# Designing a minibinder against the syntaxin-5 N-terminal region

A histidine, set on a helix near leucines and an isoleucine, was the landmark of this site on a Syntaxin-5 N-terminal Sly1p-binding domain-containing protein from Euteleostomi.

Target sequence: MSCRDRTQEFLSACKSLQSRQNGIQTNKPALRAVRQRSEFTLMAKRIGKDLSNTFAKLEKLTILAKRKSLFDDKAVEIEELTYIIKQDINSLNKQIAQLQDFVRAKGSQSGRHLQTHSNTIVVSLQSKLASMSNDFKSVLEVRTENLKQQRSRREQFSRAPVSALPLAPNHLGKSQAIQGALTDKA

Starting minibinder, 66 residues: VSELELEIEYLAVAYSIITGSDEEGEEMLEIAYELLESDPERLQRIYDESESLEEFAEAVIRAVRQ

Computed backbone of the complex, before any changes:
């Protein structure tokens, strides 16, 4: 699992070092790409990369939230990842809004083909973020439902003669905190 | 500024967003620039004949392989 993240991080670092050395080397394709990259495409590419990184975090959260365990031994990791993803989505919303304002500031007089492509890119980014937000909401709902089922099963064991011993009274407090975070998303 | 060069840049960014892969967008861009230098008329034909971004990207990659 971490191999893929480490490989992508390593390749990104290599590309950064290569770009600095490309200012010295004679490789024309990299130099032309840097010269011709517009401010809009640099902004859009950064947002797209951040979207991909957040999707990877959401995939991890989905796996964790779908675990069915009598004891919630991953609660801290789930809570931390939930907070990070929420912050990522808020940041992405702001960045896409800034990109859209950038497109409007350039006006339609800059070129109709470029204006059309820019608008298509912004819409694509908005669509991906909306899909991500919906997936995030669904994962949090699954997590909430699983916690309710765990609480109900623990209450059943508390009434059983041998299993009536309290095992984790603190667990109920953490379940309430997760529900609060879910309602803040709206 | 060259119209086709700007179009290729924008299409590569759109491709990276749709596929979710920065590497695929950069690969398409590098191949498209190489084709622009070696056979710009072929690149223009691919651009004119393609009806979707994915069709354009596949055709560009195929053209350099053969």
């Amino acid at each position: 699992m971490s191999c893929r993240d480490r490989t992508q991080e390593f390749l990104s670092a290599c590309k950064s070092l290569q770009s600095r050395q490309n200012g010295i080397q004679t490789n024309k394709p990299a130099l032309r790409a840097v010269r011709q990259r517009s401010e809009f495409t640099l902004m859009a590419k950064r947002i797209g990369k951040d979207l991909s990184n957040t999707f990877a975090k959401l995939e991890k959260l989905t796996i964790l939230a779908k675990r069915k365990s009598l004891f919630d031994d991953k609660a801290v990791e789930i809570e931390e990842l939930t907070y990070i993803i929420k912050q990522d989505i808020n940041s992405l919303n702001k960045q896409i809004a800034q990109l859209q304002d950038f497109v409007r500031a350039k006006g339609s007089q800059s070129g109709r083909h470029l204006q059309t492509h820019s608008n298509t890119i912004v819409v694509s980014l908005q669509s991906k973020l909306a899909s991500m937000s919906n997936d995030f909401k669904s994962v949090l709902e699954v997590r909430t439902e699983n916690l309710k089922q765990q609480r109900s099963r623990r209450e059943q064991f508390s009434r059983a003669p041998v299993s009536a011993l309290p095992l984790a009274p603190n667990h109920l407090g953490k379940s309430q905190a997760i529900q609060g975070a879910l309602t803040d998303k709206a | 500024v060259s119209e086709l060069e700007l179009e290729i840049e924008y299409l590569a960014v759109a491709y990276s967003i749709i596929t979710g892969s920065d590497e695929e967008g950069e690969e398409m861009l590098e191949i498209a620039y190489e084709l622009l230098e070696s056979d710009p008329e072929r690149l223009q034909r691919i651009y004119d004949e393609s009806e979707s971004l994915e069709e354009f990207a596949e055709a560009v990659i195929r053209a350099v392989r053969q």

All structures and binding changes came from computational assessment of predicted interfaces, and none was measured. Each trial made one or more substitutions in the template, meaning the best binder up to that point.

## The binder's second helix

Trial 1 was E30D, and relative to the starting design, predicted binding improved. The starting design could not be placed reliably on the target, and the shorter Asp30 made no lasting contact, so the contacts did not explain the gain. E30D entered the template.

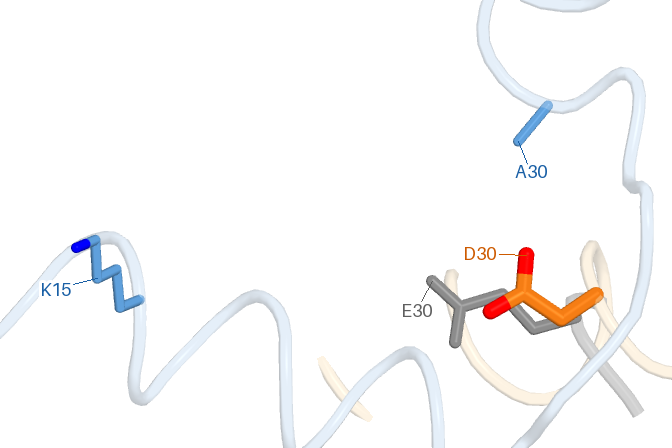
E30D with target Lys15 and Ala30, showing the old side chain in gray, the new one in orange and target residues in blue. These views use one predicted model apiece and draw its polar contacts as dashes; some don't hold up in repeat predictions, and the text doesn't count them.

Trial 2, E24L, amounted to a roughly neutral substitution for modelled binding. Neither the charged glutamate nor the hydrophobic leucine engaged the target consistently, and the template kept Glu24.

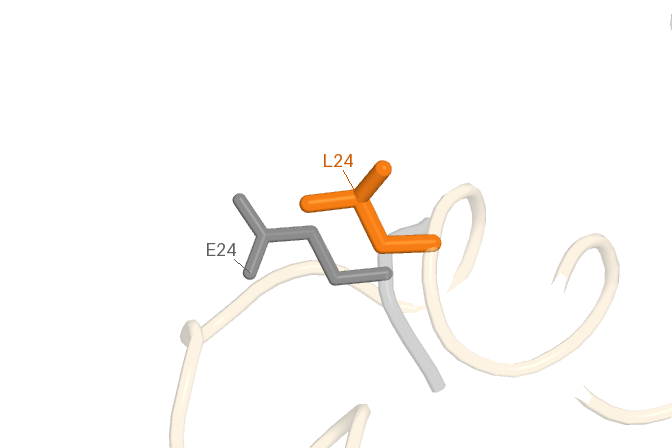
E24L, with no target residue near enough to be drawn.

## The first helix and the target's His113 to Lys128 stretch

Trial 3 paired I17P with D30L, and the computed verdict was a large loss. Binder Ile17 had rested against target Leu125 and Lys128, with a backbone hydrogen bond to the lysine, while Asp30 had no regular partner. The variant had no dependable placement. Proline probably distorted the first helix, although its effect was not separated from that of D30L.

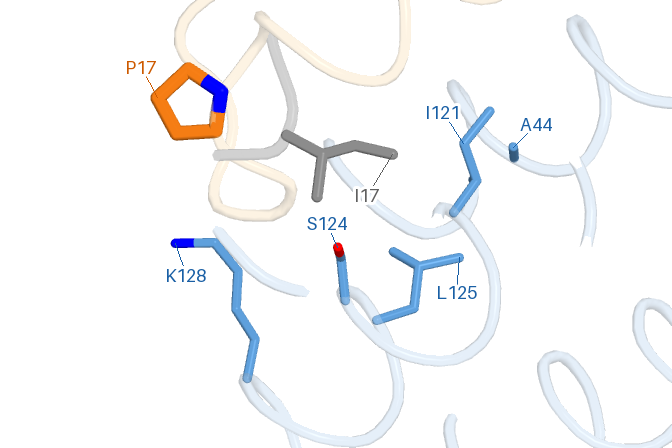
I17P laid onto the template's pose, with target Ala44, Ile121, Ser124, Leu125 and Lys128.

Predicted binding with E7D and I18K, in trial 4, held about level. Binder Glu7 had lain against target His113, Leu114 and His117, hydrogen bonding to His117 and the Leu114 backbone. The shorter Asp7 gave up Leu114 and bonded to both histidines. Binder Lys18 made a backbone hydrogen bond to target Lys128, where Ile18 had only grazed that residue and Ser124. The binder also shifted, and its Leu53 left target His117. Gains and losses may have cancelled, and the template was unchanged.

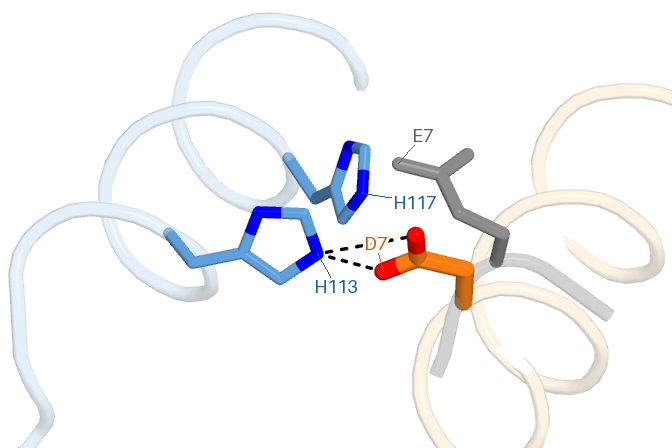
E7D with target His113 and His117, the old binder laid onto the new pose.

With V1I, E5N and S50P, in trial 5, the binder was predicted to hold the target far less firmly. Its Val1 and Glu5 had made no persistent contact, and its loop residue Ser50 had just brushed target His113. The variant could not be positioned with confidence. A loop constrained by proline or a helix weakened by asparagine could have been responsible.

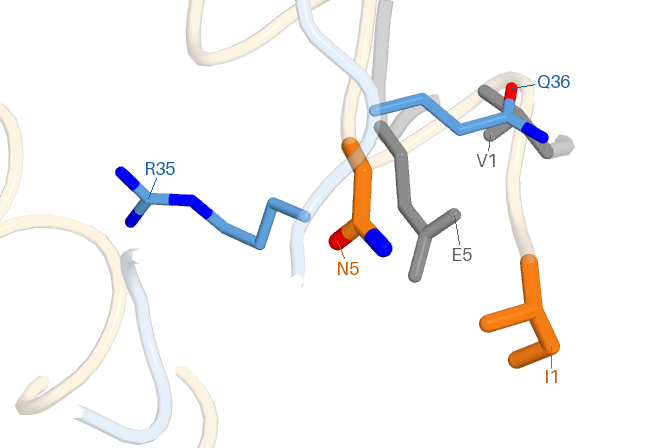
E5N and V1I, with target Arg35 and Gln36.

Trial 6 was I18V, and against the template, computed binding was essentially unchanged. The binder moved, exchanging light contact with target Ser124 and Lys128 for a backbone hydrogen bond to Lys128. Lysine had made the same bond, suggesting that the side chain at binder position 18 mattered little. Ile18 stayed.

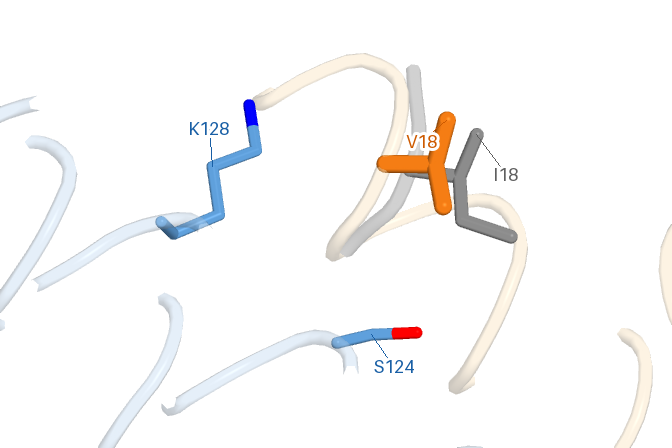
I18V beside target Ser124 and Lys128.

Trial 7, I17W, was a severe downgrade to predicted binding. The fit of binder Ile17 against target Leu125 and Lys128 gave way to an uncertain placement. Tryptophan's broad ring was probably too bulky for a spot that accommodated a compact, branched side chain, so hydrophobicity alone did not seem sufficient.

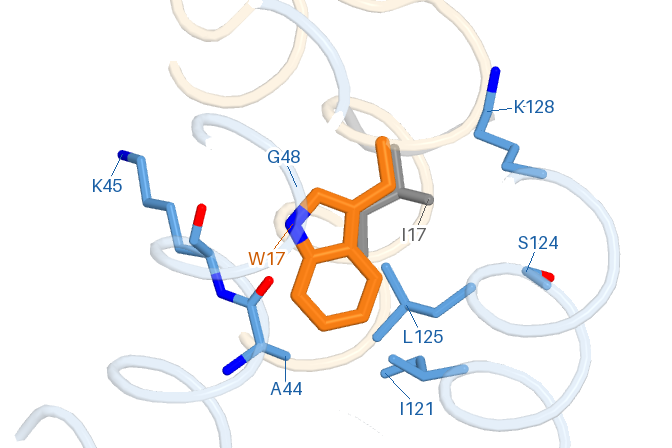
I17W laid onto the template's pose, with target residues including Ala44, Gly48, Leu125 and Lys128.

Trial 8 combined A14G, E54M and E58R, and the modelled verdict was a gain. Binder Ala14 had sat against target Ile121, which glycine scarcely reached, while positions 54 and 58 on the binder's fourth helix had no stable contact before or after.

As the binder resettled, its Leu11 met target His117, its Tyr33 met target Arg35, and its Tyr47 hydrogen bonded to target His113. Binder Glu7 lost its hydrogen bonds to target Leu114 and His117, and binder Tyr10 left target Ser118. Removing a methyl group may have allowed this seating, but no substitution was tested alone. All three entered the template.

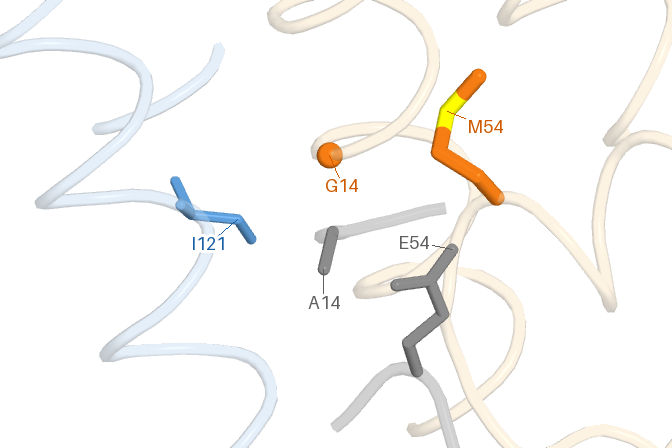
A14G and E54M, with target Ile121.

## The contact face and its supporting helices

Expected binding with E9R, I17L and L43R, in trial 9, worsened sharply. Binder Glu9 had skimmed target Arg35, Gln36, Arg37 and Thr41, and binder Ile17 had by then settled against target Ala44, Ser124 and Leu125. Binder Leu43 had no regular target partner. No reliable arrangement emerged for the variant. Arg9 may have been repelled by the target's arginines, though either other substitution could have contributed.

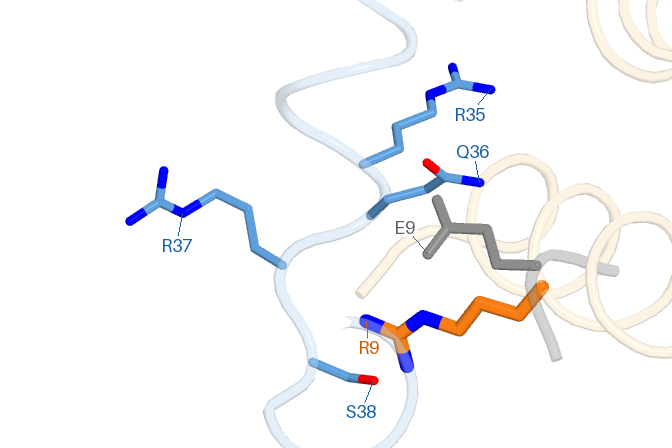
E9R laid onto the template's pose, with target Arg35, Gln36, Arg37 and Ser38.

With E3R, L29R and E41H, in trial 10, the binder's modelled grip was much weaker. None of the replaced residues had engaged the target steadily, so lost contacts did not explain why the placement became uncertain. The set made the binder less negative, which may have suited this arginine- and lysine-rich site poorly.

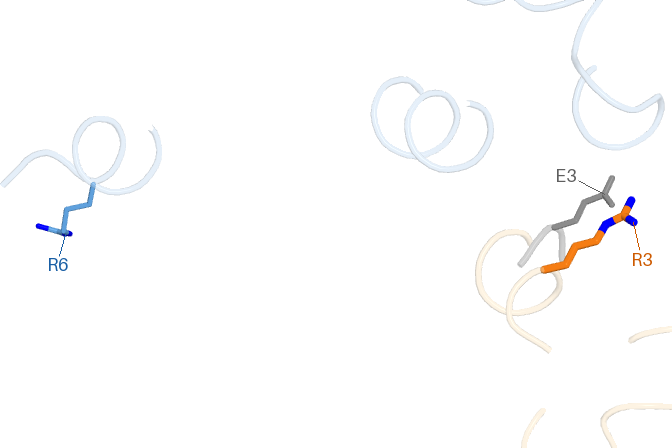
E3R with target Arg6.

Trial 11 was L43K alone, and relative to the template, predicted binding deteriorated greatly. Leu43, on the binder's third helix, had no lasting target contact, yet the variant lacked a trustworthy placement. The leucine may have helped hold the binder's helices together, a role ill suited to a charged residue. That reading also fitted the arginine in trial 9.

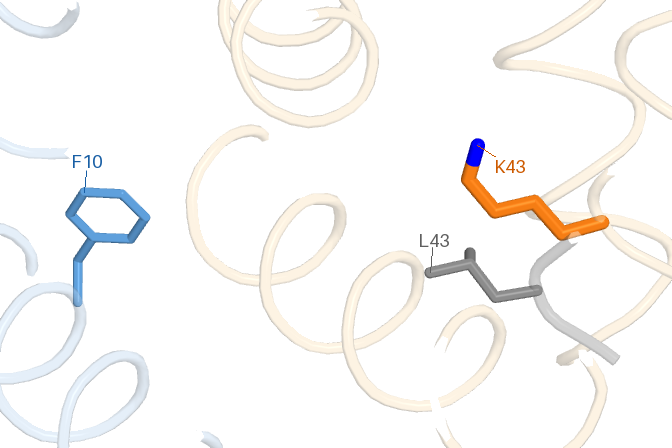
L43K with target Phe10.

Trial 12, S2L, counted as a major downgrade to computed binding. Neither residue held on to the target, but the binder shifted: its Leu11 left target His117, while its Tyr10 and Ile17 regained target Ser118 and Lys128, respectively. This partly reversed the rearrangement of trial 8. Serine often caps the start of a helix, and losing such a cap was one possible cause.

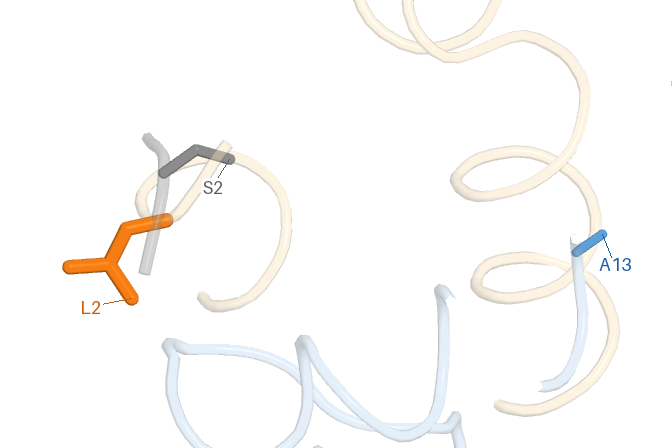
S2L with target Ala13.

Trial 13 tested V13R, and the predicted verdict was a heavy loss. Binder Val13 had nestled among target Thr41, Ala44 and Lys45, whereas the arginine variant found no convincing position. A long, positive side chain probably crowded this small patch and brought like charge close to the target's lysine.

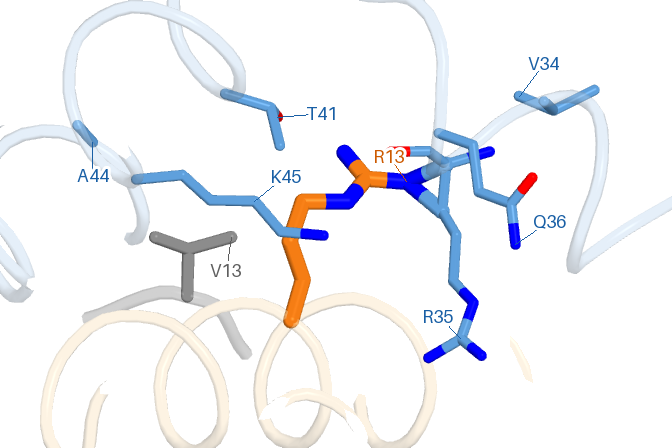
V13R with target Val34, Arg35, Gln36, Thr41, Ala44 and Lys45.

Modelled binding with L6Q, L11N and I17V, in trial 14, worsened. Binder Leu6 and Leu11 had leaned on target Leu114 and His117, respectively. In the variant's different pose, Gln6 only grazed target His113 and Asn11 hardly reached target His117, while Val17 lay against target Ala44, Lys45, Ile121 and Leu125. Replacing leucines with polar amides plausibly cost hydrophobic contact, although valine's share remained unknown. The template was still the design from trial 8.

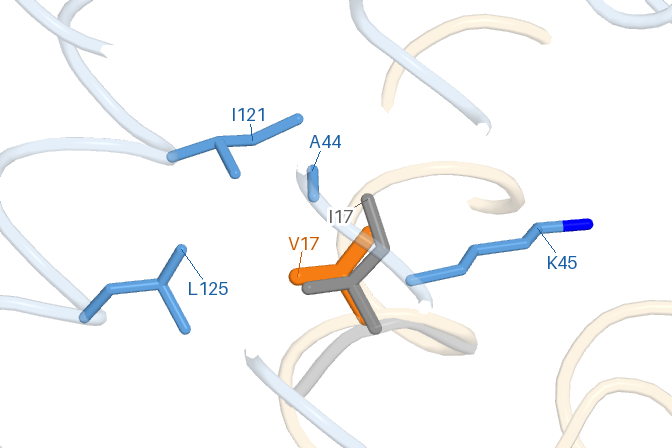
I17V with target Ala44, Lys45, Ile121 and Leu125, the old binder laid onto the new pose.

## The target loop at Arg35 and Gln36

With L29Q and Y33M, in trial 15, the binder was predicted to hold the target far more firmly. Its Leu29 had lacked a consistent partner, but Gln29 lay along target Arg35 and hydrogen bonded to that residue's backbone and to target Gln36. Binder Met33 gave up the contact that Tyr33 had made with target Arg35.

The pose adjusted, adding hydrogen bonds from binder Glu7 to target His117, binder Glu9 to the target Arg37 backbone, and binder Tyr10 to target Ser38. Glutamine's amide both donates and accepts hydrogen bonds, which probably suited the exposed loop, but the trial did not isolate it from Y33M. Both substitutions entered the template.

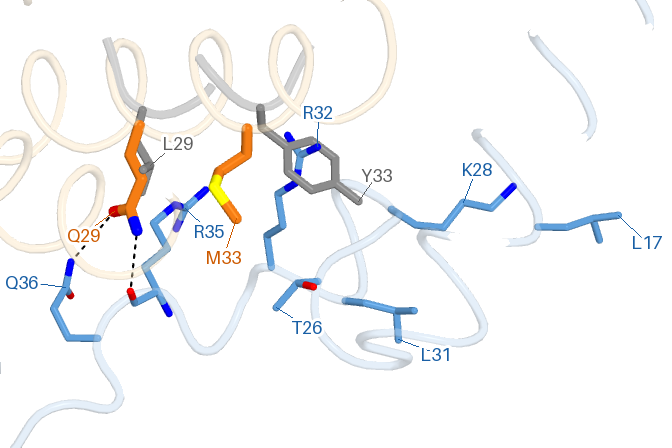
L29Q and Y33M, with target residues including Leu31, Arg32, Arg35 and Gln36.

Trial 16 was Q29Y, and compared with the template, computed binding deteriorated steeply. The amide that had bonded to target Arg35 and Gln36 was gone, and the binder could no longer be placed with assurance. Tyrosine's large, rigid ring probably could not reproduce that geometry, and the template kept Gln29.

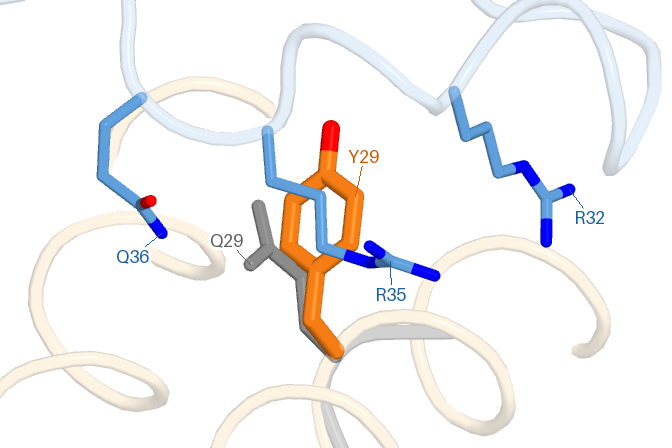
Q29Y laid onto the template's pose, with target Arg32, Arg35 and Gln36.

## The whole interface

The best design was that of trial 15, carrying A14G, L29Q, E30D, Y33M, E54M and E58R. Its interface was modelled with confidence, and its predicted binding was far better than that of the starting design.

Final sequence: VSELELEIEYLAVGYSIITGSDEEGEEMQDIAMELLESDPERLQRIYDESESLMEFARAVIRAVRQ

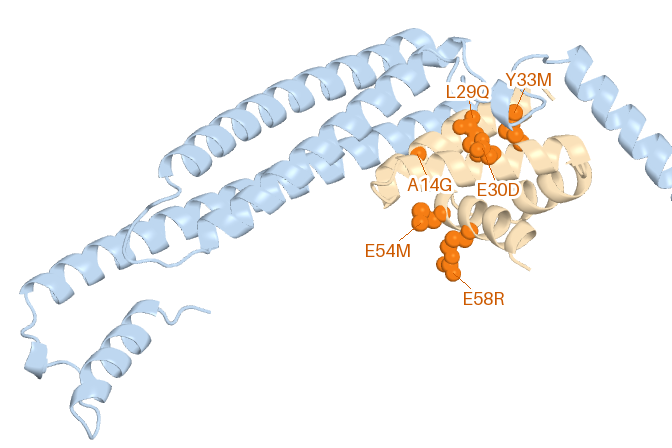
The final complex, with the target in pale blue, the binder in pale orange and side chains that differ from the start as orange spheres.

The predictions favored a first helix with compact hydrophobic side chains: Val13 against target Thr41, Ala44 and Lys45, and Ile17 against target Ala44, Ser124 and Leu125. Binder Leu6, Tyr10 and Leu11 covered the patch formed by target Phe40, Leu114 and His117, while binder Glu7 and Tyr47 hydrogen bonded to target His117 and His113, respectively.

Around the target's basic loop, they favored hydrogen-bonding and acidic partners. Binder Gln29 and Glu9 bonded to the loop's backbone, and binder Glu5, Asp30 and Glu26 formed salt bridges with target Arg37, Arg35 and nearby Lys45, respectively. Binder positions 18 and 24 tolerated the substitutions tried.

The predictions argued most clearly against bulky replacements at binder positions 13, 17 and 29, and, from combined substitutions only, against new prolines or polar residues at positions 6 and 11. They also favored keeping binder Ser2 and Leu43, which mattered despite having no steady hold on the target.